Engineer: Which surface does the binder cover? The target is a soluble ligand binding domain-containing protein from a Verrucomicrobiota bacterium, possibly just one domain of it.

Target sequence: MNSSLARTVLRARRLIPLFILSGFLSSCGGVGWESHVYLRHNQNVPSSSVVAVVGKIKGVAVVSPPAKNLPPDTVVNNVQVKRGDVIAVVMFPTPAGLKSRLSSIIVGTQTQSVDGKTFVKELADKLQKKFGEPSKSPQVVRSVKETGS

Starting binder: MGEINAEIVQIDGRLYRLTAIYRDDDGNLRGLAIIVEVDPNLDIDKILSRYPLSDENRRRIARLMKELVKEVLS

The predicted pose of the binder on its target:
Amino acid sequence: MNSSLARTVLRARRLIPLFILSGFLSSCGGVGWESHVYLRHNQNVPSSSVVAVVGKIKGVAVVSPPAKNLPPDTVVNNVQVKRGDVIAVVMFPTPAGLKSRLSSIIVGTQTQSVDGKTFVKELADKLQKKFGEPSKSPQVVRSVKETGS
Amino acid sequence: MGEINAEIVQIDGRLYRLTAIYRDDDGNLRGLAIIVEVDPNLDIDKILSRYPLSDENRRRIARLMKELVKEVLS
Repeated sequence: MNSSLARTVLRARRLIPLFILSGFLSSCGGVGWESHVYLRHNQNVPSSSVVAVVGKIKGVAVVSPPAKNLPPDTVVNNVQVKRGDVIAVVMFPTPAGLKSRLSSIIVGTQTQSVDGKTFVKELADKLQKKFGEPSKSPQVVRSVKETGS
Repeated sequence: MGEINAEIVQIDGRLYRLTAIYRDDDGNLRGLAIIVEVDPNLDIDKILSRYPLSDENRRRIARLMKELVKEVLS
């Protein structure tokens, strides 16, 4: 576990001088926000609990509920939520995903504005409180934009 | 035609999670994840063939995931 975190940090640091500056300036108009909530050890993530957690946020509506019938090897489920003009997706592990060692809930939006950042932060903080490892506070970061469009 | 955001994160050893956030044919924001062992036999197109993706989304997500895998291998 520690070695994978170290590799991730080293790659980010190697890219800082050129890609971050260039990508930040050129892709600010095209990227959104995301946050990772790292789960407690052996933490289950029932769909109903995810929906209940996001529903505690004032003004949030579920616009697409989690799927009830997923292919058996599917490792994540989704809930799509909205507040005002901001739409976000919450990707959370299925039981198969947990068995396959997925250890995080991902909150993402393609809304670039401060409202998008704020909504992702609120979603991540609520999910962190319910499911998240206390020592790993979620960070809200700019999403990596696709390069093949 | 929407934006697609993709990411690769190491789980343990050669085991990686690849994720994509994309818009489906109805315009809904969706997330997709696969768990892969990164090695020369990895066939992302085969893995994604099982998902209910439009042909365009499948090709674009596969392309991005292959680029991310290439970066990990380099």

Analyst: It covers a set of target strands and their adjoining loops, with hydrophobic side chains among polar and charged ones. All structures and binding changes here are a model's predictions, not laboratory measurements. Each design is compared with the template, the best one so far.

Engineer: The binder's Ile21 rests on the target's Val89, and Arg23 hydrogen-bonds to the target's Gln110. What does I21S+R23Q do?

Analyst: It comes out far behind in the prediction, with no reliable placement of the binder. Losing hydrophobic bulk or arginine's reach could each be responsible.

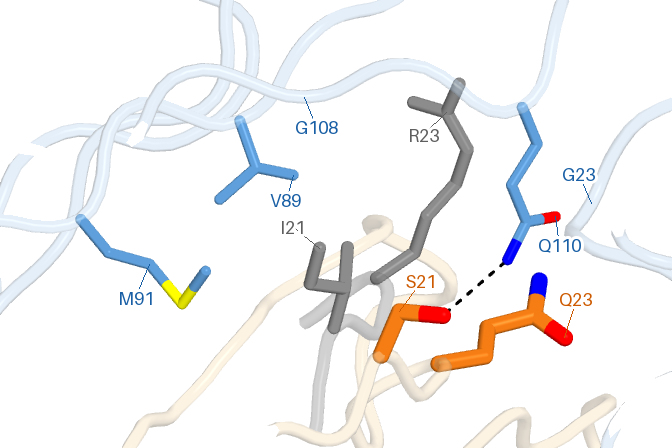
I21S+R23Q near the target's Val89 and Gln110, with old side chains gray, new ones orange and target residues blue. Only one of the repeated predictions is pictured each time, with dashes for its possible hydrogen bonds; a bond that most other predictions lack is treated as absent in the text.

Engineer: What about E7Q+V9T? Binder Glu7 hydrogen-bonds to target His36 but lies near the like-charged Glu34, and Val9 grazes His36.

Analyst: Predicted affinity rises, making this the template. Gln7 makes only light contacts and Thr9 none that last, while binder Ile21 gains contact with Gln110. Relief of charge repulsion is plausible, though neither mutation is tested alone.

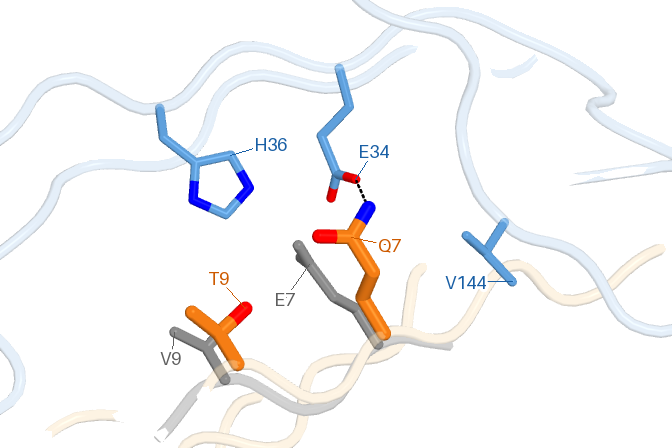
E7Q+V9T with the target's Glu34, His36 and Val144.

Engineer: In N5R+N28F, binder Asn5 bonds to target Gln110 and touches Ser143, while Asn28 bonds to target Gln80. How does it fare?

Analyst: It is far less likely to bind, by the model, which finds no convincing pose. Both small amides give way to bulky groups, so crowding or lost hydrogen bonds may be the cause.

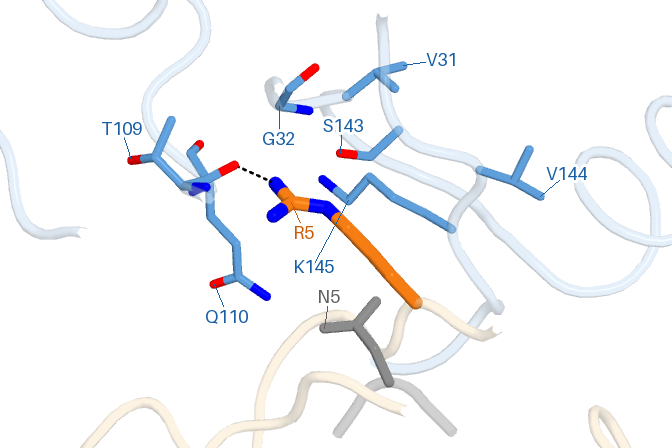
N5R beside the target's Gln110, Ser143 and Lys145.

Engineer: And N5Y+L64E, which changes that same Asn5 along with binder Leu64, a helix residue lying against target Glu146?

Analyst: It is far inferior by the score, and the pose is uncertain. Tyrosine may not fit, or Glu64 may repel Glu146.

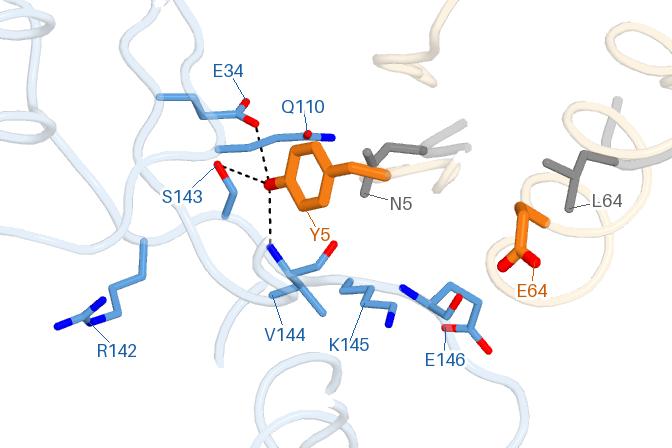
N5Y+L64E with the target's Gln110, Ser143 and Glu146.

Engineer: Binder Glu3 has a salt bridge to target Lys145, a backbone bond to Gln110 and contact with Val31. Ile11 brushes target Arg101. What about E3D+I11L?

Analyst: It comes out ahead in the prediction and becomes the template. The pose shifts, and Asp3 keeps the bridge and backbone bond, leaves Val31, meets Thr147 and bonds to the Gly148 backbone. Leu11 remains marginal, so the shorter acid seems the likelier contributor.

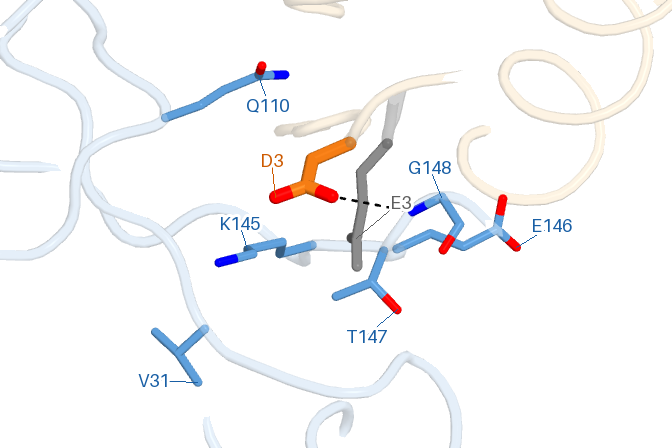
E3D among the target's Gln110, Lys145, Thr147 and Gly148.

Engineer: Binder Ile35 sits against the target's Arg101 and Leu102. What happens with I35D?

Analyst: The design is superior by the score, so Asp35 is carried forward. It retains only the Leu102 contact, but binder Met1, Arg17 and Arg30 gain contacts with target Gly148, His36 and Asn78, respectively. A short acid may suit this largely polar loop, although no salt bridge appears.

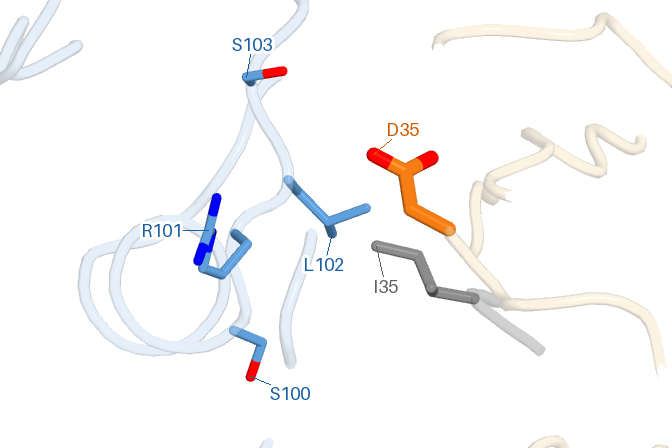
I35D at the target loop from Ser100 to Ser103.

Engineer: Does D35M improve on that aspartate beside Leu102?

Analyst: No, predicted affinity falls. Methionine also touches Leu102, and binder Asp12 gains a salt bridge to Arg101, but the new Arg17 and Arg30 contacts disappear. Hydrophobic bulk here apparently seats the binder less well.

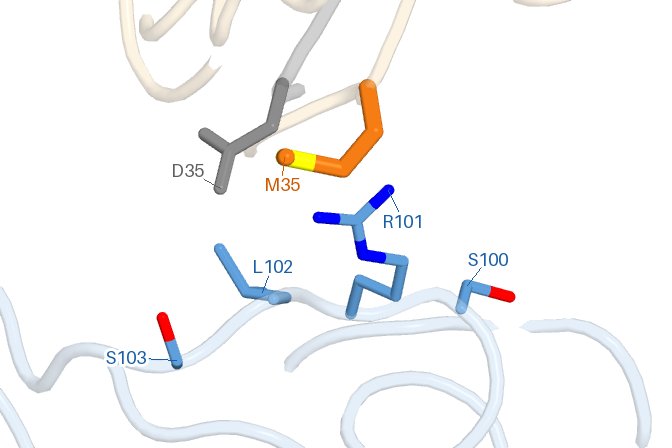
D35M near the target's Arg101 and Leu102.

Engineer: R60L replaces a binder arginine that forms a salt bridge with target Glu146. The result?

Analyst: It is less likely to bind, by the model. Leu60 only skims target Gly148, and binder Asp3 loses its bond there. The charge pair probably helps hold this end of the target.

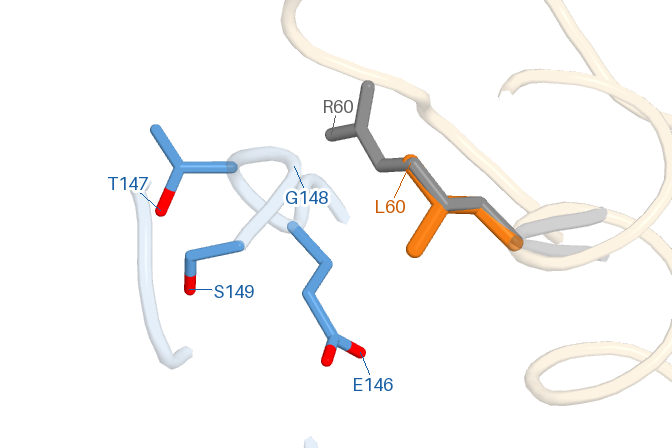
R60L with the target's Glu146 through Ser149.

Engineer: What of D3E+T19I? Binder Asp3 engages Gln110, Lys145, Thr147 and Gly148, and Thr19 hydrogen-bonds to target Glu34.

Analyst: Predicted affinity falls sharply. Glu3 keeps Gln110 and Lys145 but loses the other two. Ile19 trades Glu34 for target Ile106, and binder Arg17 lets go of His36. The lost hydrogen bonds probably matter, but I cannot apportion the cost.

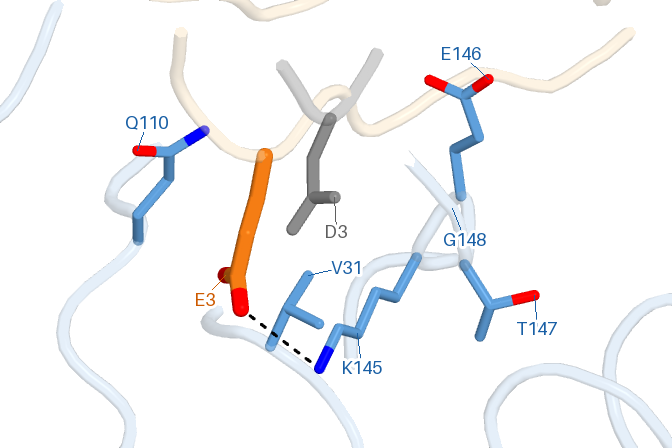
D3E near the target's Lys145, Thr147 and Gly148.

Engineer: Binder Leu29 nestles among target Gln80, Ile87, Ala88, Val89 and Gln110, and Asp35 touches Leu102. How does L29F+D35E compare?

Analyst: It is much inferior by the score. Phe29 keeps those neighbors and adds Thr109, and Glu35 bonds to target Ser103, yet binder Asn28 loses its Gln80 bond. The ring may be too large, or the longer acid may be at fault.

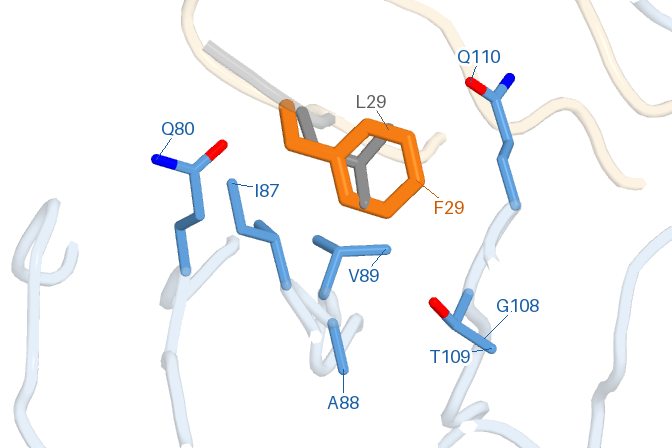
L29F among the target's Gln80, Ile87, Val89 and Thr109.

Engineer: Binder Ile4 pairs backbone to backbone with target Glu146. What does I4H do?

Analyst: It comes out behind in the prediction. The pairing is lost, as is binder Arg63's salt bridge to Glu146. Isoleucine favors strands and may hold this segment in shape.

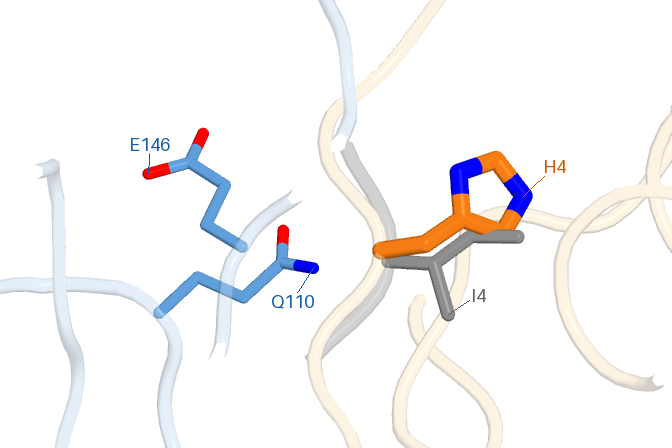
I4H beside the target's Gln110 and Glu146.

Engineer: And I4S, at that same backbone pairing?

Analyst: It is much less likely to bind, by the model. The pairing survives, but binder Met1 leaves Gly148 and Ile21 loses a backbone bond to Gln110. I infer that the branched hydrophobic side chain supports the binder's own structure.

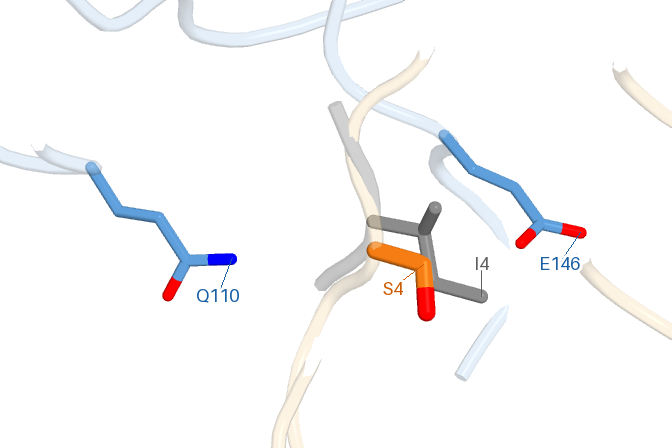
I4S beside the target's Gln110 and Glu146.

Engineer: Binder Ala33 lightly meets target Val76, Met91, Leu102 and Ile106, while Glu67 has no lasting partner. What about A33I+E67K?

Analyst: Predicted affinity drops. Ile33 presses against Val76, Met91 and Ile106, Lys67 stays free, and Ile21's backbone bond to Gln110 goes. Added bulk may wedge the surfaces apart, though the charge reversal could also matter.

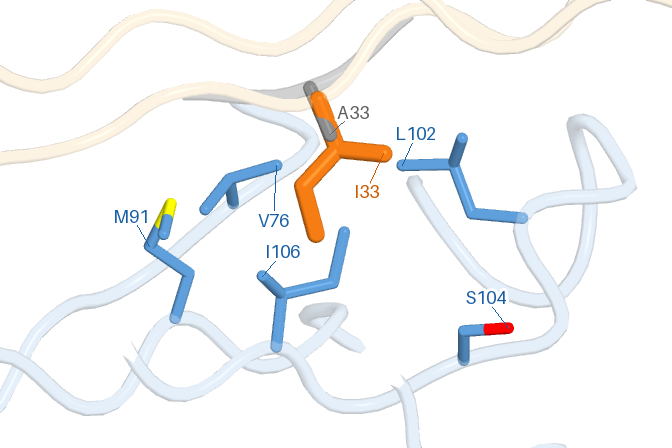
A33I among the target's Val76, Met91, Leu102 and Ile106.

Engineer: L29A+D35E also changes the leucine by Ile87 and Val89 and the aspartate by Leu102. Where does it land?

Analyst: Far behind in the prediction. Ala29 holds only Gln80, giving up the hydrophobic patch, while Glu35 again bonds to Ser103. Leucine may be the best size, but both designs replacing it carry D35E, which could explain either loss.

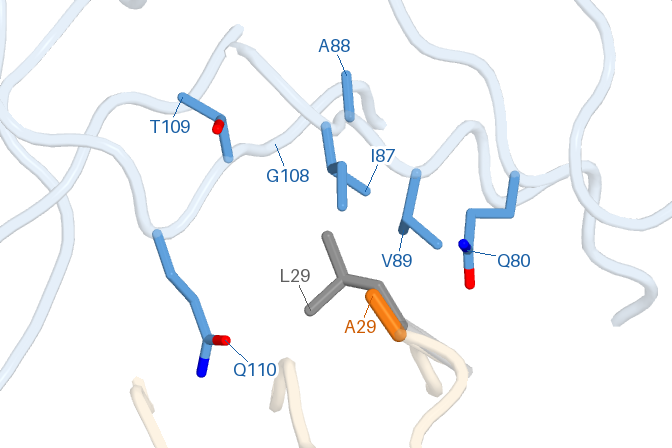
L29A with the target's Gln80, Ile87, Ala88 and Val89.

Engineer: What about Y22L+E67I? Binder Tyr22 just reaches target Gln110, and Glu67 has no stable target contact.

Analyst: It is markedly inferior by the score. Leu22 stays peripheral and Ile67 meets the target's Leu21, while binder Met1 loses Gly148 and Tyr51 loses target Val75. The mutated residues' contacts don't explain so large a drop.

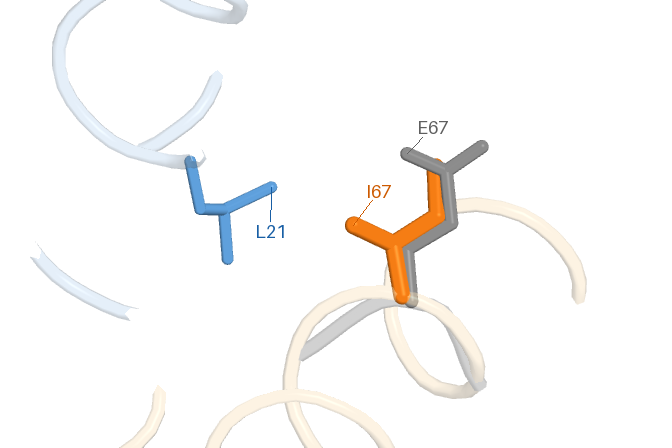
E67I near the target's Leu21, with the old binder overlaid on the new pose.

Engineer: And D35V+L64D, with binder Asp35 against Leu102 and Leu64 against Glu146?

Analyst: It is less likely to bind, by the model. The pose moves: Val35 touches target Val75, Ser100 and Leu102, Asp64 disengages, and binder Ala6 loses its backbone pairing with Val144. Repulsion from Glu146 would fit, as would another hydrophobic residue at 35.

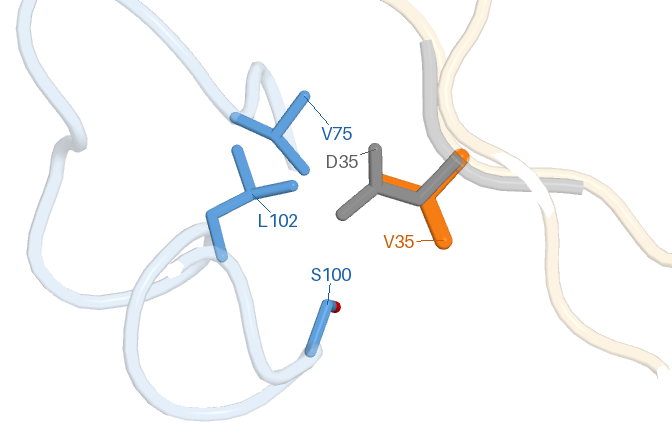
D35V near the target's Val75, Ser100 and Leu102, with the old binder overlaid on the new pose.

Engineer: Binder Arg50 now makes only glancing contact with target Asp73. What does R50W do?

Analyst: Predicted affinity rises, and this becomes the template. Trp50 lies against target Arg101, binder Asp35 gains a backbone bond to that arginine, and Ala33 meets Leu102. Aromatic rings suit arginine's flat, charged end, which may steady the loop.

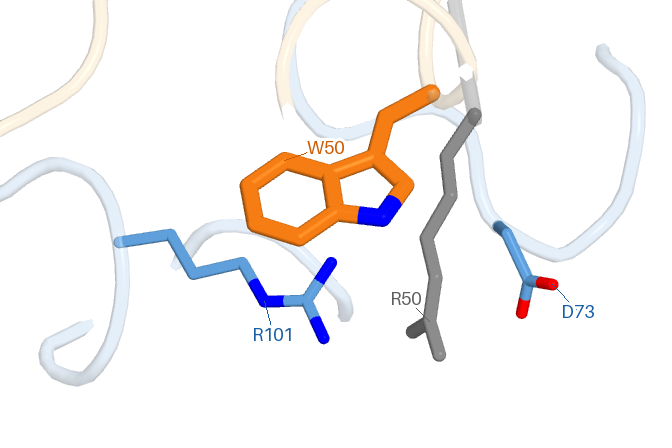
R50W with the target's Asp73 and Arg101.

Engineer: How about A6G, where the binder's alanine pairs its backbone with target Val144?

Analyst: It comes out behind in the prediction. The pairing holds, but binder Asp3 loses Thr147 and Gly148, and Asn5 its bond to Gln110. Glycine's flexibility probably loosens the strand.

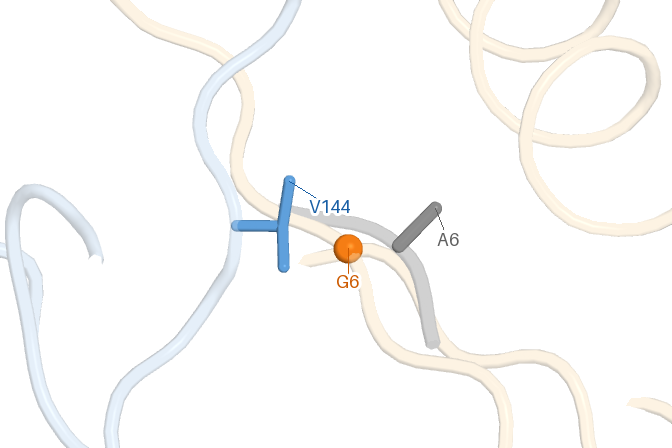
A6G beside the target's Val144.

Engineer: Binder Tyr51 covers target Val75 and Val76. What does Y51I give?

Analyst: A design far inferior by the score. Ile51 reaches only Val75, the pose shifts, and the Asp3 contacts with Thr147 and Gly148 vanish, along with Ala33's with Leu102. The broad ring seems to help position the whole binder.

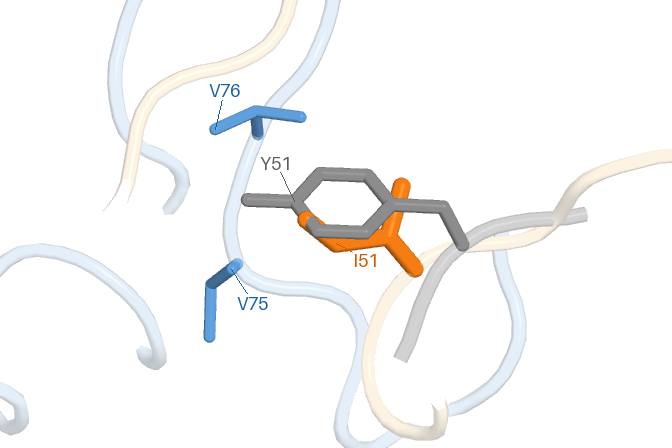
Y51I with the target's Val75 and Val76.

Engineer: Which design is best overall?

Analyst: The one combining E3D+E7Q+V9T+I11L+I35D+R50W. It comes out far ahead of the start in the prediction, with a confidently modelled interface.

Final binder: MGDINAQITQLDGRLYRLTAIYRDDDGNLRGLAIDVEVDPNLDIDKILSWYPLSDENRRRIARLMKELVKEVLS

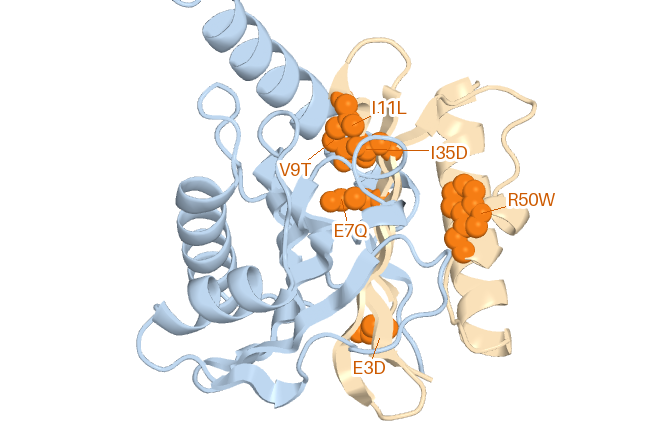
The final complex, target pale blue and binder pale orange, with side chains that differ from the start as orange spheres.

Engineer: So what does this target want from a binder?

Analyst: The predictions favor a firm first strand, with binder Ile4 and Ala6 pairing with target Glu146 and Val144, a short acid at 3 by Lys145, and Arg60 opposite Glu146. At the target's Arg101 loop they favor aspartate at 35 and tryptophan at 50, with the ring of Tyr51 over Val75 and Val76.

Less certainly, since these changed only in pairs, they favor binder Ile21 and Leu29 on the patch around target Val89, hydrogen-bonding Asn5, Thr19 and Asn28, a neutral residue at 7 and a small one at 33. They disfavor weakening the first strand, hydrophobic side chains at 35 and probably acids at 64, facing Glu146. Extra local contact is not enough, as several designs gain it while losing bonds elsewhere.